# Reshaping a nanobody against a DUF1488 protein

The target is a DUF1488 domain-containing protein from Alcaligenaceae.

Target sequence: MSVNNIVINDNAVNDRSAHVIWFEAAAGERTIQAGVSWEVLRARFGAGVEEASLLDAYHGHRRTLHALAERKFRESHPLPVLLSSADFPSERAGR

Starting nanobody, numbered sequentially rather than by an antibody scheme: QVQLVESGGGLVQAGGSLRLSCAASGFTVSDSFLGWYRQAPGKQRELVAAIFPNGRTNYADFVKGRFTISRGNAKNTVYLQMNSLSVEDTAVYYCATVRSSDGGDYLEEYWGQGTQVTVSS

Co-folded model of the target and the binder:
């Protein structure tokens, strides 16, 4: 069955306690809850320290973050899907 | 310093109700993620319900409107109201939260010790 009416809430929410930006992503016909750490946004996506900069970095890279959340969901089914530095390639030559 | 303590579990007849509590210390539940999970014998732990800082909630598909997660901010406690319980709901129920590690290298999970819910037919 096609699910042409899946609605993803585009609002992200900052969690000052956990240091995470929470967001919704799609995985096939499902809506999944996901979070990306502030550290990832700063280290990989150009965020500064302020809440507005963290949210801007999330929104500017939403396509990438949603794809990563979907991939991690399909690999291990965590709920919520948590994206931290451990989920990104380690440092080496380039990038 | 983060501590989570579940309570409110017990034995209940099918169709009955229970209210679980997760009392938190070391952080404030009003602006934090907190999730309820369950684990039945021989099964993997699974998310039941979650509440996020903006008050948004998320429920596993099997909940089907039977459970409600909420906050009691004055008591720094998160609740799970469980109605229309069935035998398939028998499990140990845990609450959990997430915090970024020192330095931000990974996200740390903090879990309570769990409370048993047993639904008899």
């Amino acid at each position: 069955m096609s699910v042409n009416n899946i609605v993803i809430n585009d609002n992200a929410v900052n969690d000052r306690s956990a240091h995470v930006i929470w967001f919704e992503a799609a995985a096939g016909e499902r809506t999944i809850q996901a979070g990306v750490s502030w550290e990832v946004l700063r280290a990989r996506f150009g965020a500064g320290v302020e809440e507005a900069s963290l949210l801007d970095a999330y929104h500017g890279h939403r396509r990438t973050l949603h794809a990563l959340a979907e991939r991690k969901f399909r690999e291990s089914h965590p709920l919520p899907v948590l994206l931290s530095s451990a989920d990104f390639p380690s440092e080496r030559a380039g990038r | 310093q983060v501590q989570l303590v579940e309570s409110g579990g017990g034995l209940v007849q099918a169709g009955g109700s229970l209210r679980l509590s997760c009392a938190a210390s070391g952080f404030t539940v009003s602006d934090s993620f907190l999730g309820w999970y369950r684990q039945a014998p021989g099964k993997q732990r699974e998310l039941v319900a979650a509440i996020f800082p903006n008050g948004r909630t998320n429920y596993a598909d099997f909940v089907k409107g039977r459970f409600t997660i909420s906050r009691g901010n004055a008591k720094n406690t998160v609740y799970l109201q469980m109605n229309s319980l069935s035998v398939e709901d028998t499990a140990v129920y845990y609450c959990a939260t997430v915090r970024s590690s020192d330095g931000g290298d990974y996200l740390e999970e903090y879990w309570g010790q769990g409370t048993q819910v047993t639904v008899s037919s």

All structures and binding effects here are computed, not measured, and may be mistaken.

## CDR1 and its neighbouring loops

Q: Binder Phe33 rests against target Trp22 and Pro80 and hydrogen-bonds through its backbone to target Asp15, while binder Asn58 touches target Gln33. Do isoleucine in place of Phe33 and serine in place of Asn58 reduce affinity?

A: Yes, predicted affinity decreases, so the starting design remains the reference, the best design so far. Ile33 loses target Pro80, although Ser58 gains a hydrogen bond to target Gln33. Isoleucine may be too short to replace the ring, but either substitution could be responsible.

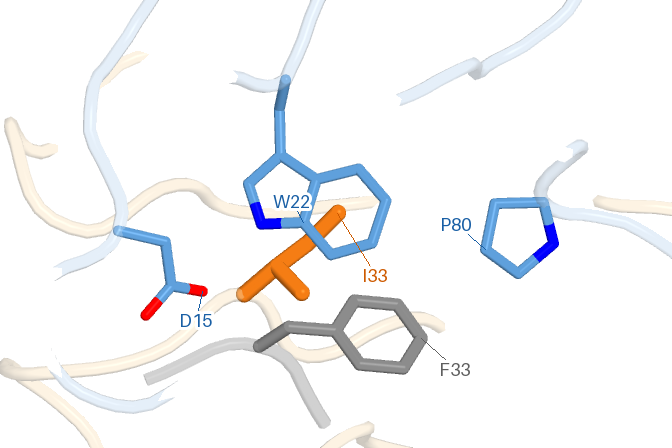
Isoleucine (orange) in place of Phe33 (gray), with target Asp15, Trp22 and Pro80 in blue. These views use one predicted model apiece and draw its polar contacts as dashes; some don't hold up in repeat predictions, and the text doesn't count them.

Q: Binder Arg56 hydrogen-bonds to the backbone of target Asn11. How does lysine in place of both Arg56 and Phe33 change affinity?

A: It probably lowers it, by the prediction. Lys33 misses target Pro80, and Lys56 only grazes target Asn11. Lysine preserves arginine's charge but offers neither its hydrogen-bonding geometry nor phenylalanine's flat face, and both losses may matter.

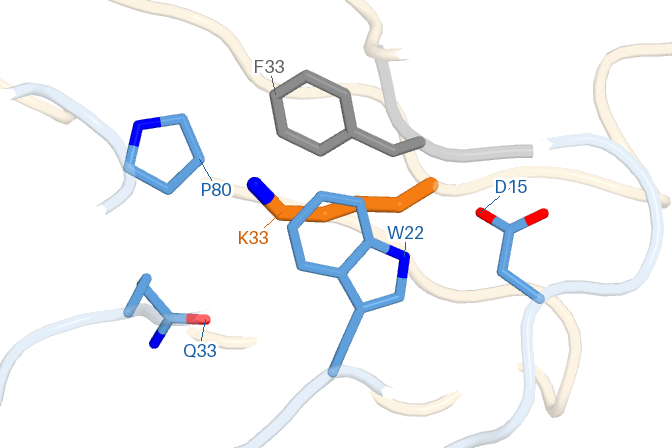
Lysine in place of Phe33, with target Asp15, Trp22, Gln33 and Pro80.

Q: Binder Phe52 lies against target Trp22 and Gln33, while binder Gly104 skims target Glu39 and Ser85. With glutamate in place of Phe52 and methionine in place of Gly104, would binding suffer?

A: Yes, predicted binding would suffer greatly. The variant cannot be placed reliably on the target, so its contacts are unknown. A charge where a ring once fitted is a plausible cause, as is lost flexibility at the glycine.

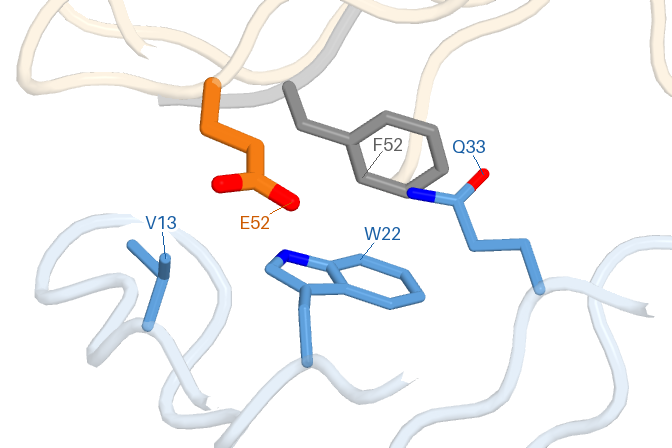
Glutamate in place of Phe52, with target Val13, Trp22 and Gln33.

Q: Binder Pro53 nestles against target Val13, Asp15 and Trp22, and binder Arg99 hydrogen-bonds to target Ser17. Rate histidine in place of Pro53 with tyrosine in place of Arg99: helps, hurts, or neutral?

A: The pair hurts predicted binding badly. No dependable arrangement of the complex emerges. Histidine may be too bulky for the proline's niche, though the tyrosine cannot be ruled out.

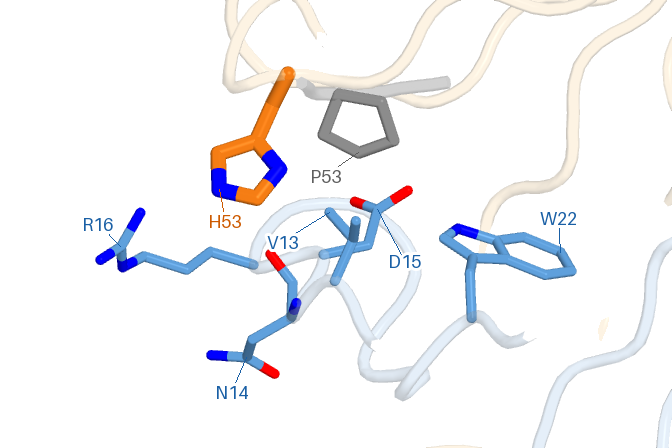
Histidine in place of Pro53, with target Val13, Asp15 and Trp22.

Q: Binder Ser100 touches target His19 and shares a backbone hydrogen bond with target Ala18. Would leucine in place of Ser100, with methionine in place of Phe33, make binding worse or better?

A: Worse, as modelled. Met33 keeps the ring's partners, while Leu100 retains target His19 but loses the backbone bond. Binder Leu47 also parts from target Leu79. Flexible methionine may fit less snugly than a ring, but its effect is not isolated.

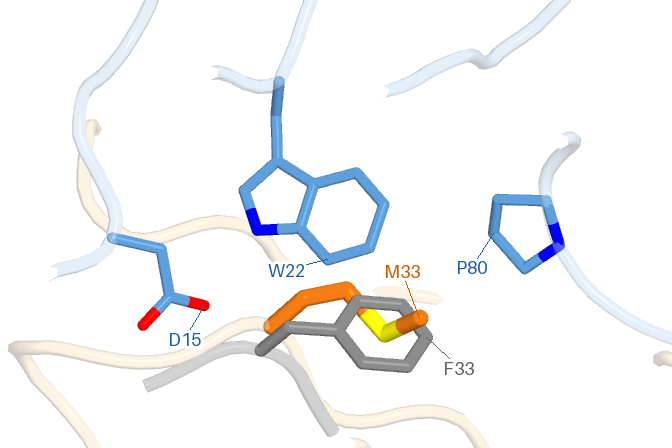
Methionine in place of Phe33, with target Asp15, Trp22 and Pro80.

## Along CDR3

Q: Consider the same serine alone, beside target Ala18 and His19. Does aspartate in place of Ser100 reduce the binder's affinity?

A: No, predicted affinity seems steady, and the reference stays. Asp100 gives up both contacts and sits near the like charge of target Glu39. New contacts may compensate: binder Phe52 reaches target Val13, and the backbone of binder Asp105 bonds to target Ser84.

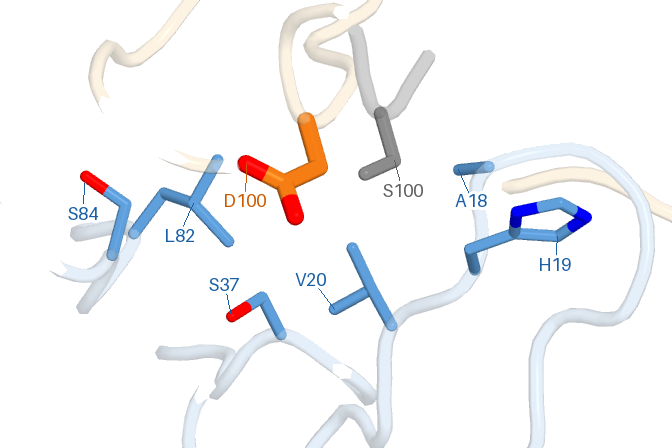
Aspartate in place of Ser100, with target Ala18, His19 and Val20.

Q: How does tyrosine in place of Ser100, a much larger residue at that same site, change affinity?

A: It probably leaves it unchanged, by the prediction, so serine stays. Tyr100 leans on target Ala18 and His19 without the backbone hydrogen bond. Two very different residues shed that bond at no evident cost, suggesting that it is dispensable.

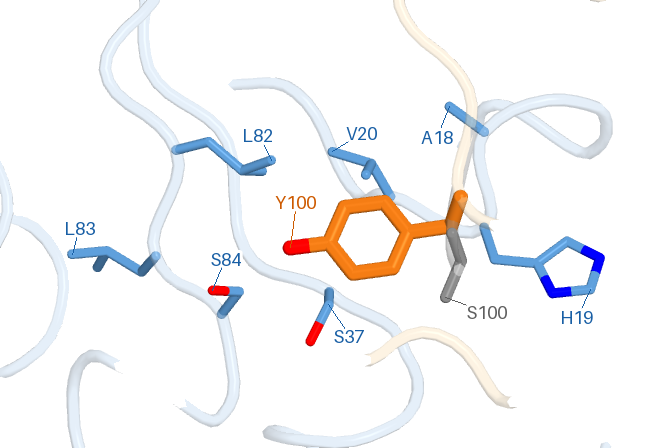
Tyrosine in place of Ser100, with target Ala18, His19 and Val20.

Q: Binder Gly103 only brushes target Glu39, as binder Tyr106 does target Ser84. With serine in place of Gly103 and valine in place of Tyr106, would binding suffer?

A: No, predicted binding would actually improve, and this variant becomes the reference. Ser103 has no persistent target contact, and Val106 still just grazes target Ser84. The contacts do not explain the gain. Serine restricts a backbone more than glycine does, so a steadier loop is one possibility.

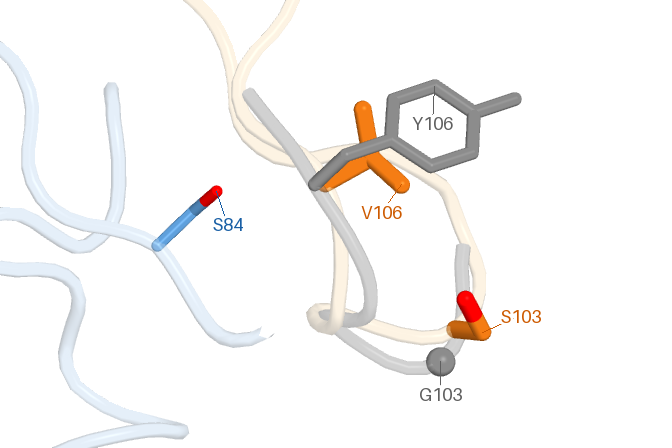
Valine in place of Tyr106 and serine in place of Gly103, with target Ser84.

Q: In this reference, binder Arg99 hydrogen-bonds to both the backbone and side chain of target Ser17. Rate leucine in place of Arg99: helps, hurts, or neutral?

A: It hurts predicted binding. Leu99 touches target Ser17, but its hydrocarbon side chain cannot form hydrogen bonds. Binder Ser100 trades its bond to target Ala18 for bonds to target Ser17 and His19, apparently without making up for the arginine.

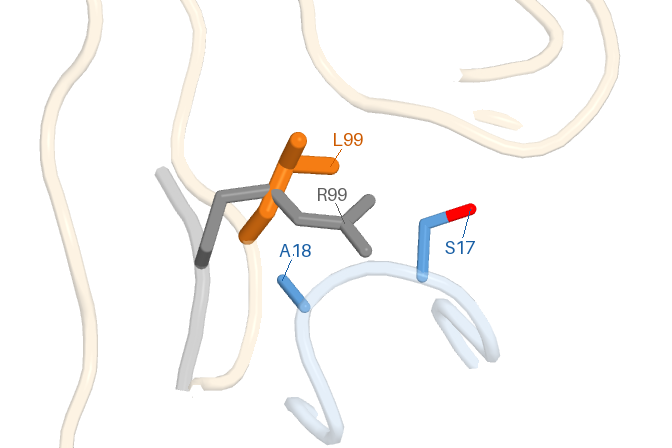
Leucine in place of Arg99, with target Ser17 and Ala18.

Q: Binder Glu109 lies against target Leu82. Would isoleucine in place of Glu109 make binding worse or better?

A: Better, as modelled, and the substitution joins the reference. Ile109 meets the same leucine, and binder Arg56 gains contact with target Glu24. A nonpolar side chain probably suits the leucine better than a carboxylate, which is costly to withdraw from water.

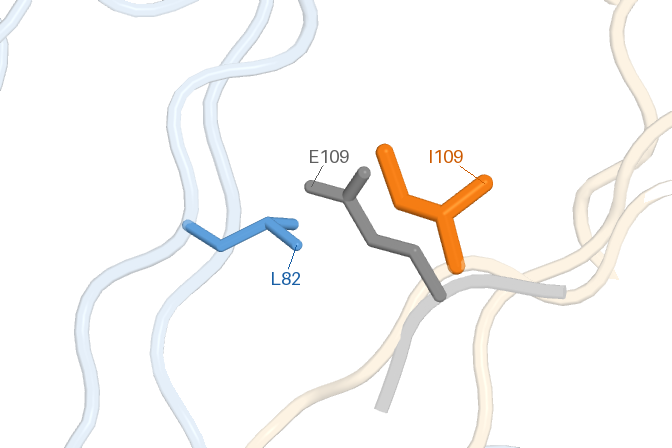
Isoleucine in place of Glu109, with target Leu82.

## Around target Ser17 and Trp22

Q: Binder Ser32 hydrogen-bonds to target Ser17, and binder Phe52 still covers target Trp22 and Gln33. Do glutamine in place of Ser32 and asparagine in place of Phe52 reduce affinity?

A: Yes, predicted affinity falls sharply. Gln32 touches target Ser17 without bonding, and Asn52 leaves the ring's partners for target Val13. Binder Arg56 and Arg99 also lose hydrogen bonding. Both variants that make position 52 polar fare very poorly, suggesting a need for the ring, though each carries a second substitution.

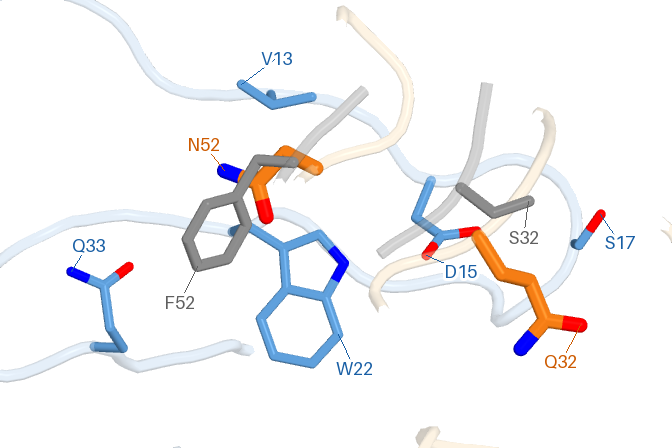
Asparagine in place of Phe52 and glutamine in place of Ser32, with target Val13, Ser17, Trp22 and Gln33.

Q: Binder Phe33 still spans target Trp22 and Pro80, while binder Asp105 hardly reaches target Glu39, Ser84 and Ser85. How do tryptophan in place of Phe33 and serine in place of Asp105 change affinity?

A: They probably raise it, by the prediction, and both enter the reference. Trp33 keeps the old contacts and adds a hydrogen bond to target Gln33; unlike phenylalanine, its ring carries a donor. Ser105 bonds through its backbone to target Ser84 and Ser85 and removes a negative charge near target Glu39. Either substitution, or both, could supply the gain.

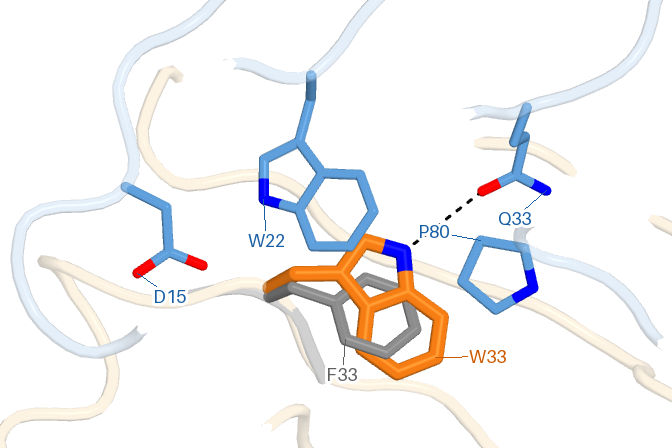
Tryptophan in place of Phe33, with target Asp15, Trp22, Gln33 and Pro80.

Q: Binder Ser32 retains its bond to target Ser17, while binder Ile109 now only skims target Leu79, Pro80 and Leu82. With tyrosine in place of Ser32 and phenylalanine in place of Ile109, would binding suffer?

A: Yes, predicted binding would suffer greatly. Tyr32 lies against target Ser17 and Ala18 but loses the hydrogen bond, while Phe109 settles on target Pro80 and Leu82. Added contact is thus no guarantee of improvement. As with glutamine earlier, losing the small serine may be the trouble, though neither variant isolates it.

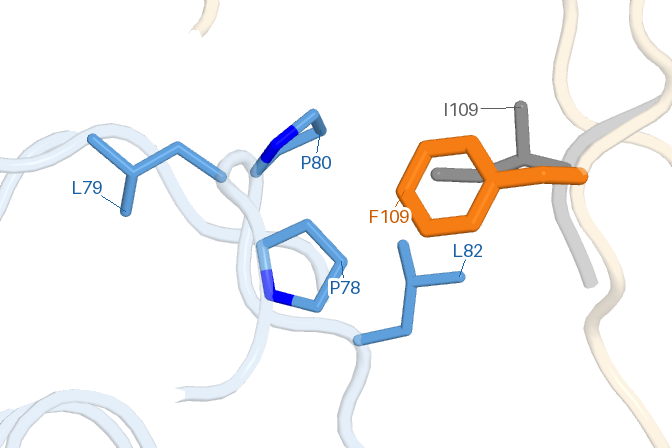
Phenylalanine in place of Ile109, with target Pro78, Leu79, Pro80 and Leu82.

Q: Binder Pro53 now sits against target Val13 and Asp15. Rate asparagine in place of Pro53: helps, hurts, or neutral?

A: It hurts predicted binding severely. Asn53 gains a hydrogen bond to the backbone of target Asn14 but leaves target Val13, and binder Trp33 loses its bonds to target Asp15 and Gln33. Proline's compact, rigid ring probably keeps this region aligned, which would also fit the earlier histidine result.

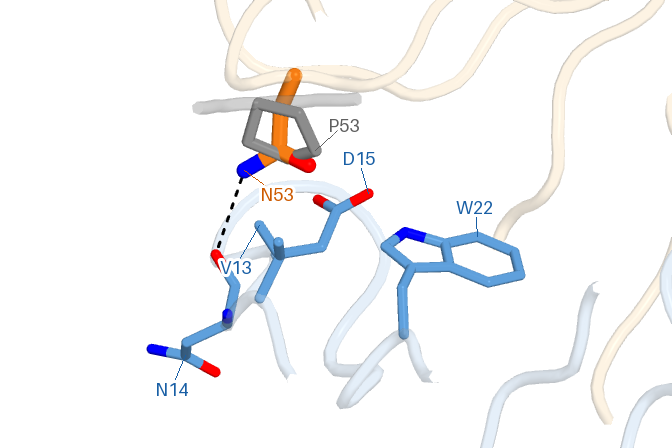
Asparagine in place of Pro53, with target Val13, Asn14, Asp15 and Trp22.

## The CDR3 and CDR2 flanks

Q: Binder Leu107 fits against target Val20, Ser37 and Leu82. Would phenylalanine in place of Leu107 make binding worse or better?

A: Worse, as modelled. Phe107 keeps those partners and adds target Leu83 and Ser84, but binder Trp33 loses its bond to target Gln33, and binder Val98 leaves target Ala18. The larger ring may nudge neighbouring parts of the interface out of position.

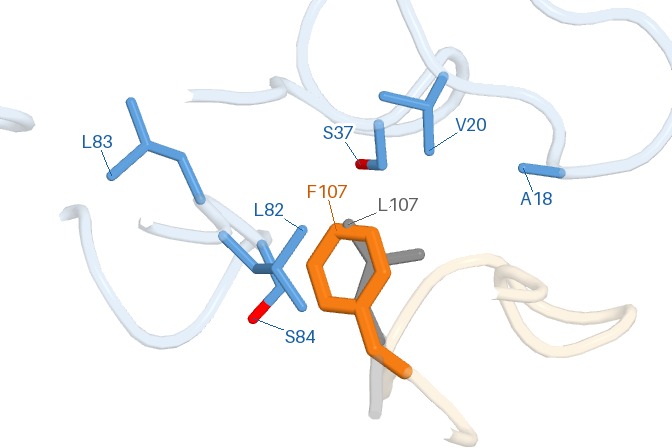
Phenylalanine in place of Leu107, with target Val20, Ser37, Leu82, Leu83 and Ser84.

Q: Binder Ser100 now makes only glancing contact with target Ala18. Does glycine in place of Ser100 reduce affinity?

A: Yes, predicted affinity decreases. Gly100 still grazes target Ala18, but binder Val98 loses contact with it. Since aspartate and tyrosine are tolerated in the starting design, the likelier cause is glycine loosening the loop rather than a need for serine itself.

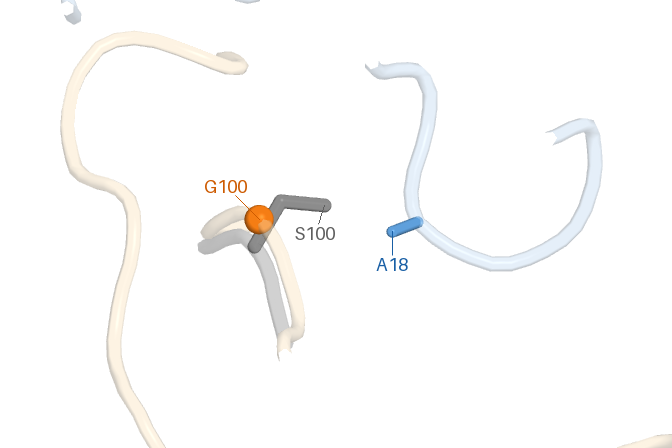
Glycine in place of Ser100, with target Ala18.

Q: Binder Asn58 both touches and hydrogen-bonds to target Gln33. How does leucine in place of Asn58 change affinity?

A: It probably lowers it, by the prediction. Leu58 keeps the contact without the bond. The bonds from binder Trp33 to target Gln33 and from binder Arg56 to target Asn11 also vanish. Leucine is similar in shape, so asparagine's amide seems to support a small polar network.

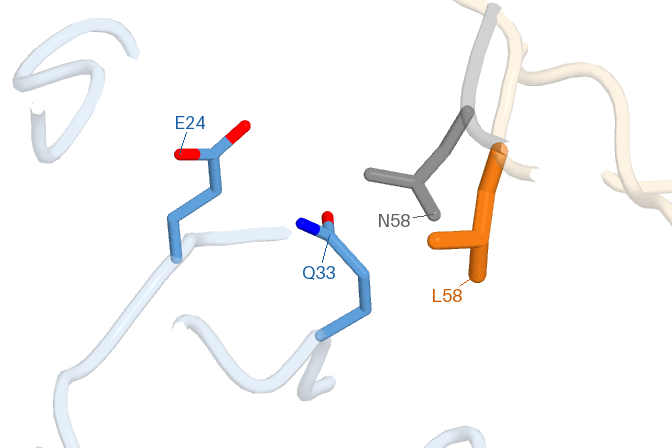
Leucine in place of Asn58, with target Glu24 and Gln33.

## The whole interface

The best design carries tryptophan in place of Phe33, serine in place of both Gly103 and Asp105, valine in place of Tyr106, and isoleucine in place of Glu109. It is predicted to bind far better than the start, with a confidently modelled interface.

Final sequence: QVQLVESGGGLVQAGGSLRLSCAASGFTVSDSWLGWYRQAPGKQRELVAAIFPNGRTNYADFVKGRFTISRGNAKNTVYLQMNSLSVEDTAVYYCATVRSSDSGSVLEIYWGQGTQVTVSS

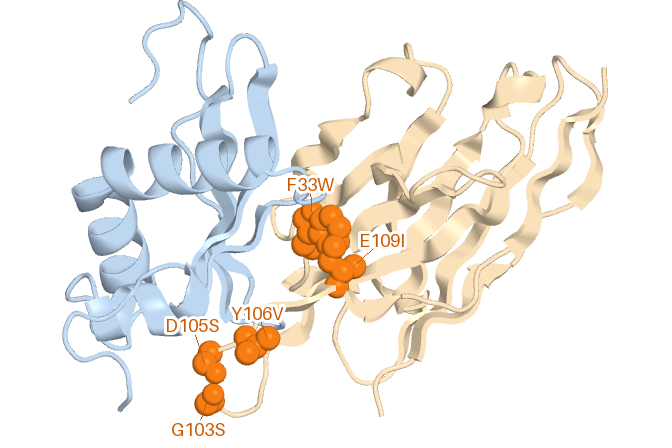
The final complex, with the target pale blue, the binder pale orange and the side chains that differ from the start as orange spheres.

The predictions favor aromatic binder residues around target Trp22: phenylalanine at 52, and tryptophan at 33, which also reaches target Pro80 and Gln33. Beside them, they favor rigid proline at 53 against target Val13 and Asp15. Along target Leu82, they favor moderately sized aliphatic residues, with binder Val98 and Leu107 in contact and Ile109 at the margin.

For polar contacts, they favor binder Ser32 facing target Ser17, binder Asn58 facing target Gln33, and binder Arg56 bonding to target Asn11 and forming a salt bridge with target Glu24. Binder Ser105 offers backbone bonds to target Ser84 and Ser85 without a negative charge. Arginine is preferred to leucine at binder position 99, although it is not among the final design's main contacts.

They argue against replacing the binder's Pro53, enlarging Leu107, making position 58 nonpolar or putting glycine at 100. Less directly, because the evidence comes from paired substitutions, they discourage bulk at 32, nonaromatic residues at 33 and polar residues at 52.